Mutating a minibinder against a MaoC-like domain-containing protein

Let's begin with the surface our binder covers. On the target, a MaoC-like domain-containing protein, a small hydrophobic loop lies beside a strand rich in glutamate and arginine. All the structures and binding effects here are predicted by computation, not measured.

The target sequence is: MTPIRSADELLPGQAFDLGRFVLTREEVLDFARRFDPQPFHLDDDAARGSIFGRLVASGVHTFAAAVGHLIRSGLVSQVNQGAGGAELTWAAALEPDTPVTMRVIVEEVRPMRSKPHLAVVKLRYRVAKAGDGTVVLDVLAPHFMKR

Our 94-residue minibinder starts as: GYEEKGEEAEKTLMEYADKRGFSEEKKAKVREWVRKTFEEFEKNPPKETRESLLKVAKKLEKKLSKIIKDPDDVWRLISRVFLAAFAGEKDYKN

A model of the two together, with the target as the first chain:
Amino acid sequence: MTPIRSADELLPGQAFDLGRFVLTREEVLDFARRFDPQPFHLDDDAARGSIFGRLVASGVHTFAAAVGHLIRSGLVSQVNQGAGGAELTWAAALEPDTPVTMRVIVEEVRPMRSKPHLAVVKLRYRVAKAGDGTVVLDVLAPHFMKR
Amino acid sequence: GYEEKGEEAEKTLMEYADKRGFSEEKKAKVREWVRKTFEEFEKNPPKETRESLLKVAKKLEKKLSKIIKDPDDVWRLISRVFLAAFAGEKDYKN
């Protein structure tokens, strides 16, 4: 992946295909034990009785994995200075061992008023099941990037 | 073409303007600006290259700043114009 070298080269509407990742069953259980120990993330019988009807990954896990996938891609490695928050929508549950695709879309670019050497770049992360395109996670996050 | 994209952009920008509490006078000026912008795009479609589109963004910023004083509002409105006009999820590879 060719890294972004300056926020000044970005335009709203640009999209970057970051490829696929998968959360294995072991990863789903390990994350949930530490960070989101709901029975429906840990136990098949409990999950079967839940509104999900099956074992699914924590929504918090899918967000963390998307962030990790973005960072590992190298796309923002030369410019990213931090983020100002995130608006998350968990549009569908994600079963373990289900490949997903991830795309990042530039939603907004503006110079940062208080620090003119930086820009605010709002990135949308869109994570979808590779098999049928069902959106699992949509994130809108303002990043602070070098100009 | 840009006529349909302009109608969508106008809707999106008016939603933004409402959320920001723009006066009816300011909203009318923004509506006129977006309509003229897309009329120009239809007449002279910009090349969808990074260099060309950066020049378009600068031109739009100059004109819109005469109407909108808050620079954050200016760039947020321009970003919405770009999303409507040029987002086909195209890859602007450098």
């Amino acid at each position: 992946m060719t890294p972004i070298r300056s926020a000044d080269e970005l335009l709203p509407g640009q999209a970057f295909d970051l490829g696929r990742f998968v959360l294995t069953r072991e990863e789903v259980l390990d994350f949930a034990r530490r960070f989101d120990p709901q029975p429906f993330h840990l136990d098949d019988d409990a999950a079967r009785g839940s509104i999900f009807g099956r074992l699914v990954a924590s929504g918090v896990h899918t967000f963390a994995a998307a962030v990790g996938h973005l960072i590992r891609s190298g796309l923002v490695s030369q410019v990213n200075q931090g983020a100002g928050g995130a608006e998350l929508t968990w549009a569908a549950a994600l079963e373990p061992d289900t490949p997903v695709t991830m795309r990042v879309i530039v939603e907004e670019v503006r110079p940062m008023r208080s620090k003119p050497h930086l820009a605010v770049v709002k990135l949308r992360y869109r994570v979808a099941k590779a098999g049928d395109g069902t959106v699992v996670l949509d994130v809108l996050a303002p990043h602070f990037m070098k100009r | 073409g840009y006529e349909e994209k302009g109608e969508e952009a106008e809707k999106t920008l008016m939603e933004y303007a409402d959320k920001r509490g723009f006066s009816e006078e300011k909203k009318a000026k923004v509506r006129e600006w977006v309509r003229k912008t897309f009329e120009e795009f239809e007449k002279n479609p910009p090349k969808e290259t990074r260099e060309s589109l950066l020049k378009v963004a600068k031109k739009l910023e100059k004109k819109l700043s005469k109407i909108i004083k808050d620079p954050d509002d200016v760039w947020r409105l321009i970003s919405r114009v770009f999303l409507a006009a040029f987002a086909g999820e195209k890859d602007y590879k450098n």

From binder helix 3, R50 rests against target E9, and L53 and L54 against target L11. Helix 4 runs along target E107 to P111 and covers P12. Just before that helix, binder D70 pairs with target R113, while the binder's tail reaches target R103 and Q14. Each mutant is made from the running best.

With L54W+W75E, the modelled complex seems far more loosely bound. There is no reliable pose to inspect, but binder L54 normally touches target L11, and W75 lies against target R110 and P111. Glutamate probably cannot replace that broad ring, though the added bulk at 54 could also contribute.

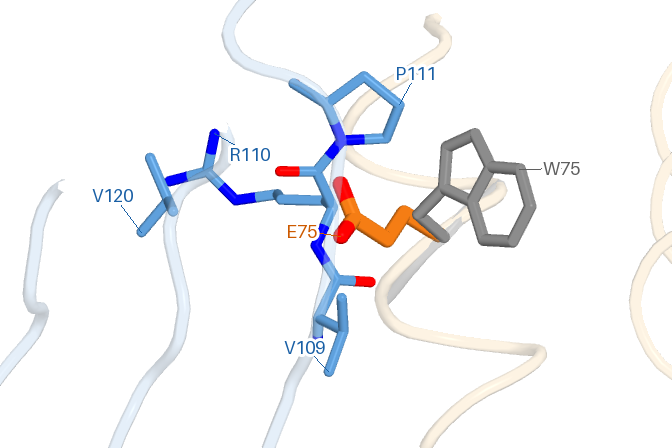
W75E overlaid on the earlier pose, with the old side chain gray, the new one orange, and target V109, R110, P111 and V120 blue. The close-ups each come from a single predicted structure, whose polar contacts are dashed; the text follows the consensus of the predictions, so the two can differ.

The R50N+W75Y+R76T mutant's predicted grip is looser than before, and its placement is uncertain. It shortens the side chain facing target E9, shrinks the ring at 75 and removes binder R76's salt bridge to target E108. Any of these might matter.

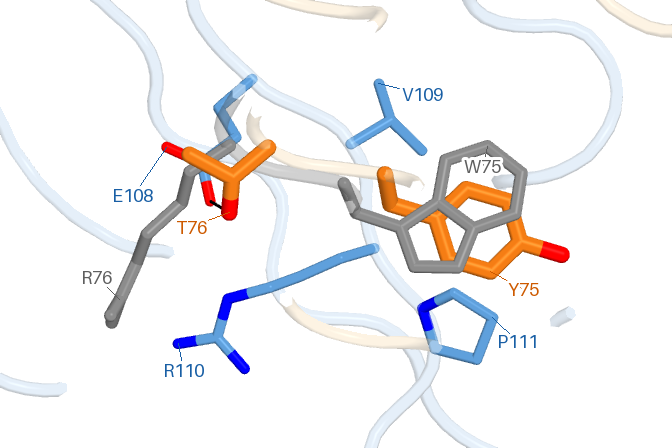
W75Y+R76T beside target E108, V109, R110 and P111.

Relative to the running best, L53F+L54F+R76P is predicted to bind far worse. No dependable pose emerges. Two rings replace the leucines on target L11, while proline gives up the bridge to target E108. Lacking a backbone amide hydrogen, it may also distort helix 4.

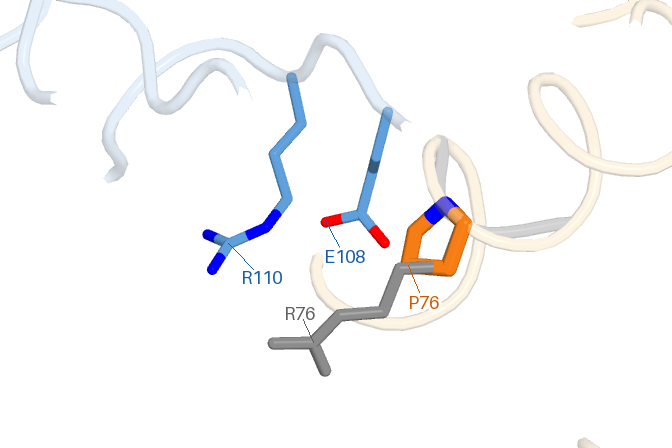
R76P overlaid on the earlier pose, with target E108 and R110.

So here's the deal with P71N+D72K+R76K: we expect it to bind worse. Binder P71 only grazes target R113, whereas N71 rests against it and hydrogen-bonds to the target's P111 backbone. K76 still pairs with target E108, though near the like-charged K122. But K72 forfeits the bridges to target R110 and R113, and binder D70 loses its bridge too, so charge reversal is a plausible culprit.

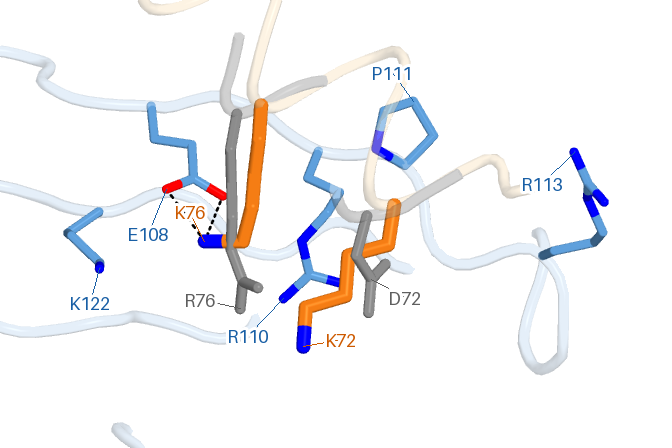
D72K+R76K among target E108, R110, R113 and K122.

Taken as a pair, D72E+R80K appears to disfavor binding in the model. Binder E72 keeps both arginine bridges and adds a hydrogen bond to the target's R113 backbone, and the tail gains hydrogen bonds as well. K80, however, loses R80's bridge to target E108, which suggests that arginine's reach matters along with its charge.

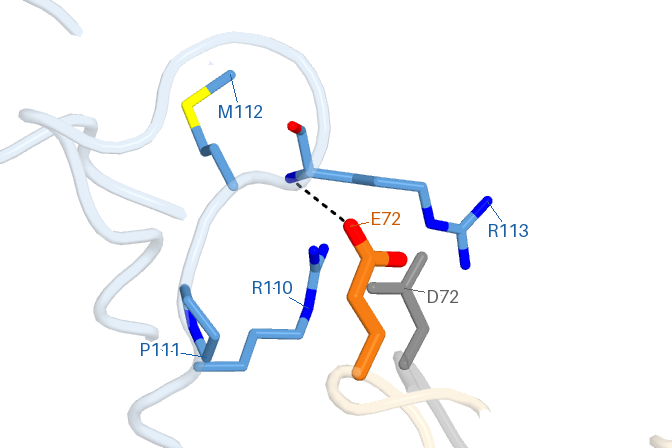
D72E beside target R110, P111, M112 and R113.

With E48L+L83V, the computed complex seems more tightly bound. Binder loop position 48 makes no lasting target contact either way. In helix 4, valine touches target P12 and E107 just as leucine does, while neighboring F82 loses target L11. The contacts don't explain the gain. We carry both mutations forward as the running best.

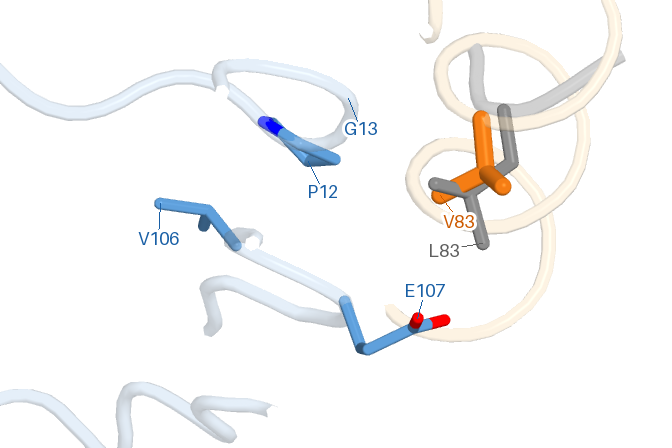
L83V beside target P12, G13, V106 and E107.

The R76M+S79D+F82P mutant's expected grip is far looser, with no trustworthy pose. Binder S79 normally nestles against target P12 and E108 and hydrogen-bonds to the V109 backbone. Aspartate would bring negative charge toward E108 just as methionine removes R76's bridge to it. Proline at 82 also takes a ring off target P12 and may bend the helix.

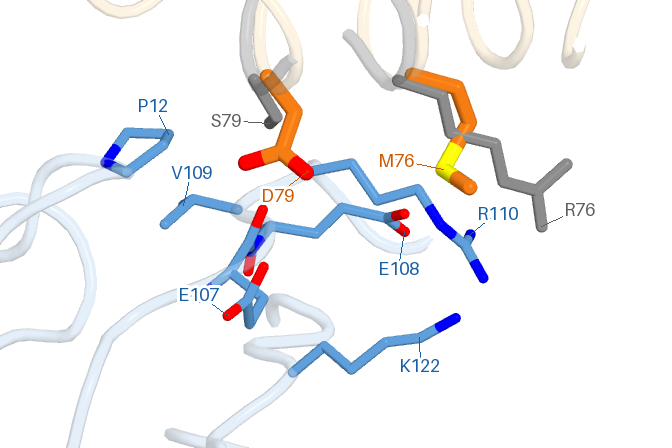
R76M+S79D overlaid on the earlier pose, with target P12, E108, V109 and R110.

Relative to the running best, D70G+F86M is computed to bind far worse, and its position is unresolved. Glycine removes the binder loop's bridge to target R113 and may loosen the approach to helix 4. Binder F86 only brushes target G13, but we cannot rule out a role for it.

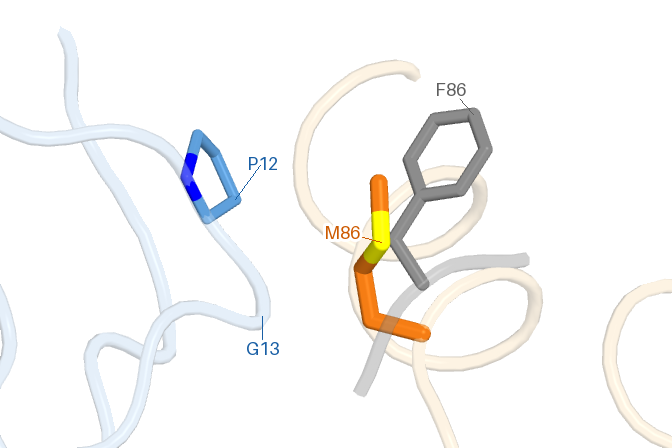
F86M near target P12 and G13.

Here's the deal with S79L+V83H: the prediction is much weaker binding. Without a settled pose, we reason from the old contacts. Leucine lacks the hydroxyl that serine offers the target's V109 backbone, and histidine puts a larger, more polar group where valine meets target P12 and E107.

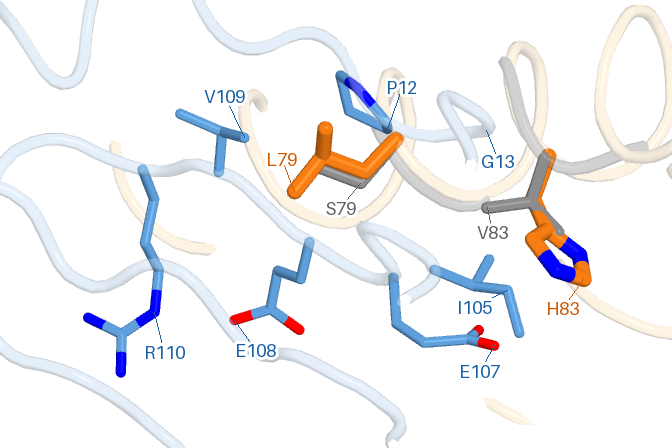
S79L+V83H overlaid on the earlier pose, with target P12, E107, E108 and V109.

Taken together, R76E+R80K appears to strongly disfavor predicted binding. The model finds no clear placement. Both binder arginines normally pair with target E108. Glutamate at 76 would probably repel it, and we have already seen lysine at 80 lose that contact.

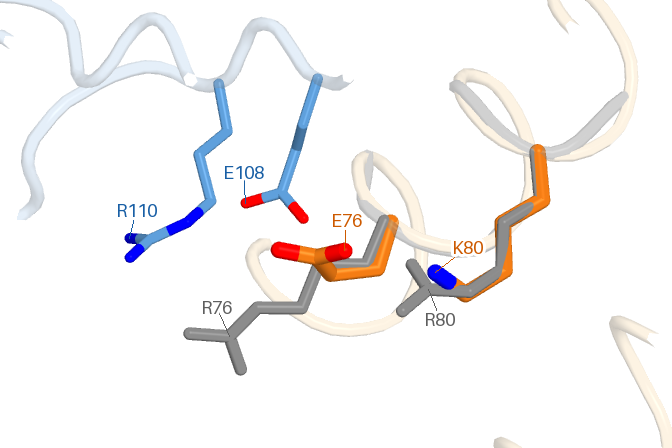
R76E+R80K overlaid on the earlier pose, with target E108 and R110.

With R50N+K90I, the modelled complex seems about as tightly bound. Binder N50 keeps arginine's hydrogen bond to the target's E9 backbone and reaches L11 and Q14. In the tail, I90 settles against those same two residues, where lysine has no stable partner. Extra contacts evidently need not bring a gain, and we keep neither mutation.

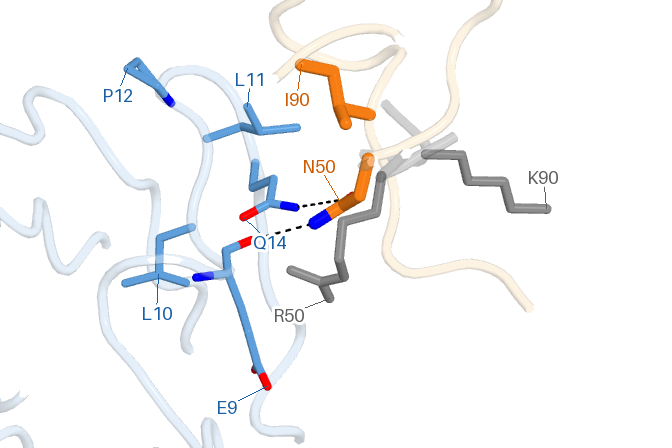
R50N+K90I beside target E9, L11 and Q14.

The D70E+D72Y+D91W mutant's predicted grip is far looser, and we get no reliable pose. Binder position 70 stays acidic, but tyrosine at 72 cannot form aspartate's bridges to target R110 and R113. That seems a likely cost, although the tryptophan replacing D91, a tail residue with no regular target contact, could also interfere.

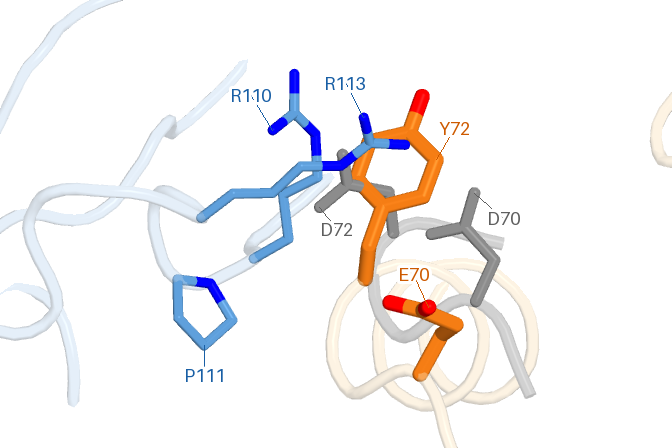
D70E+D72Y near target R110, P111 and R113.

Relative to the running best, L53M+L54M is expected to bind about the same. Binder M53 keeps leucine's contact with target L11, while M54 only skims it. This part of helix 3 apparently tolerates flexible hydrophobic replacements. The leucines stay.

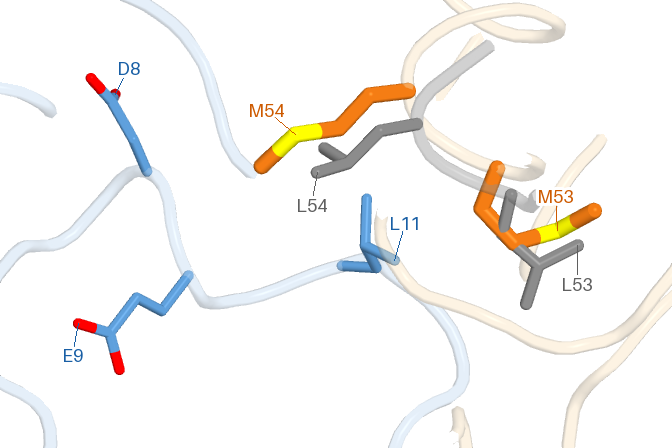
L53M+L54M beside target D8, E9 and L11.

So here's the deal with D70R+S79M+F82I: it is modelled to bind far worse, with no convincing pose. Arginine at 70 would face target R113 with a like charge, methionine crowds serine's place by target V109, and isoleucine removes the ring over target P12. We cannot separate these possible costs.

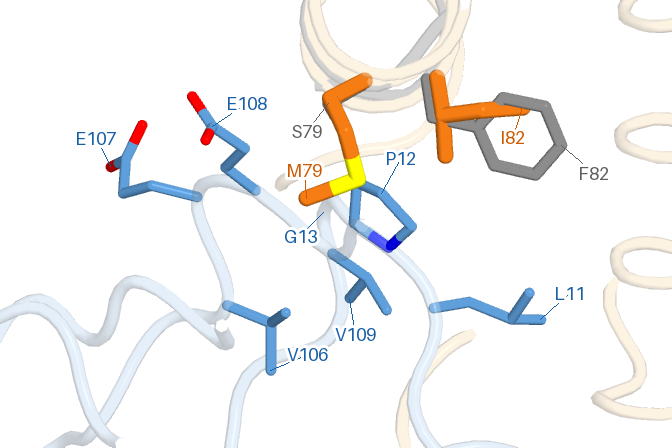
S79M+F82I overlaid on the earlier pose, with target L11, P12, E108 and V109.

Taken as a set, V83E+D91N+Y92F appears to strongly disfavor computed binding, leaving the pose in doubt. Replacing valine with glutamate puts an acid by target P12 and E107, where repulsion seems plausible. The tail also loses a charge at 91 and the hydroxyl of the ring resting on target Q14.

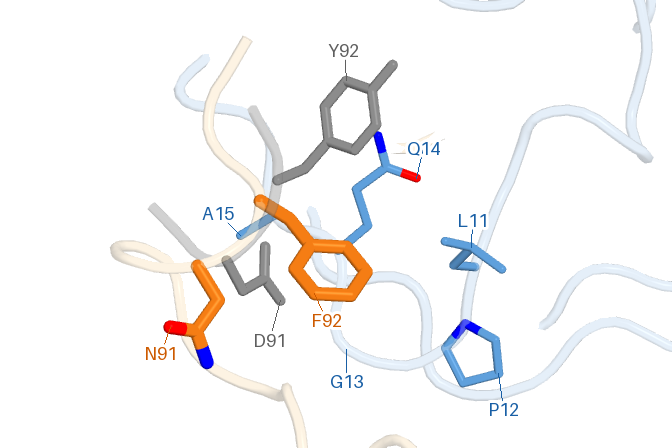
D91N+Y92F near target P12, G13, Q14 and A15.

With A57Y+K90I+Y92N, the predicted complex seems far more tightly bound. In helix 3, tyrosine reaches target L11 and P12, which alanine does not, although binder L53 loses L11. Unlike lysine, I90 lies against target G13 and Q14. N92 trades tyrosine's packing on Q14 for hydrogen bonds to that residue and the target's A15 backbone, and touches F16. Binder W75 also gains target R113. Fuller coverage of the target loop and adjoining strand may explain the improvement, but no single mutation can claim it. We keep all three.

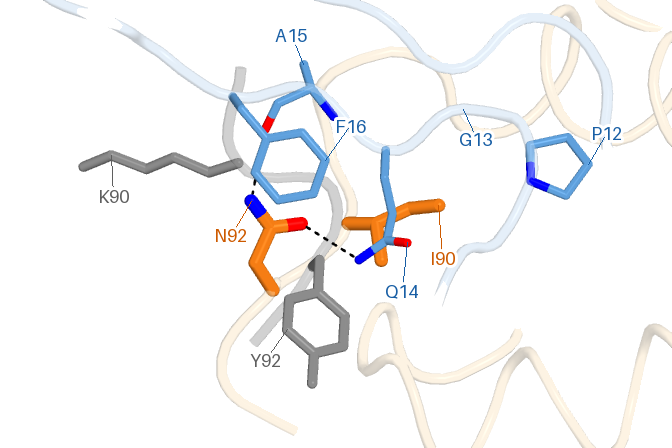
K90I+Y92N along target P12, G13, Q14, A15 and F16.

Our overall best is therefore E48L+A57Y+L83V+K90I+Y92N, which has a confidently modelled interface and is predicted to bind far better than the start.

Its sequence is: GYEEKGEEAEKTLMEYADKRGFSEEKKAKVREWVRKTFEEFEKNPPKLTRESLLKVYKKLEKKLSKIIKDPDDVWRLISRVFVAAFAGEIDNKN

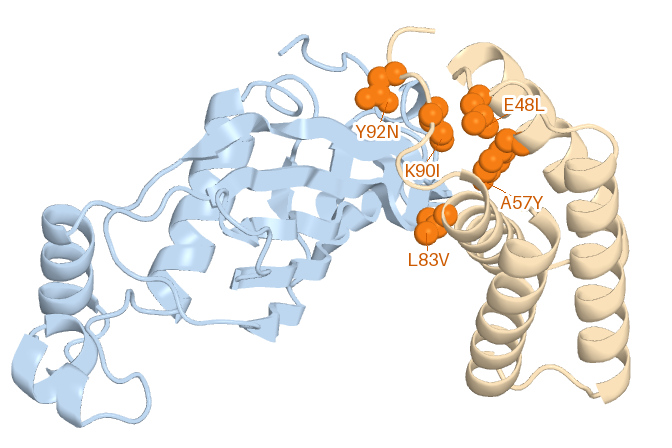
The final complex, with the target pale blue, the binder pale orange and side chains that differ from the start as orange spheres.

So what does this target want? Remembering that these mutations all come in groups, the predictions favor matched charges: binder aspartates at 70 and 72 facing target R113 and R110, and arginines at 76 and 80 facing target E108. Among these, they favor tryptophan at 75 across target R110 and P111, and a small hydrogen-bonding serine at 79 against the target's V109 backbone.

Around the target's L11 and P12, they favor hydrophobic cover, with aromatic rings at binder 57 and 82 and a compact valine at 83. In the tail, they favor isoleucine at 90 and a hydrogen-bonding asparagine at 92, following target G13 to F16. They argue against removing or reversing the paired charges, enlarging 79, putting polar or acidic groups at 83, and introducing proline into the middle of helix 4.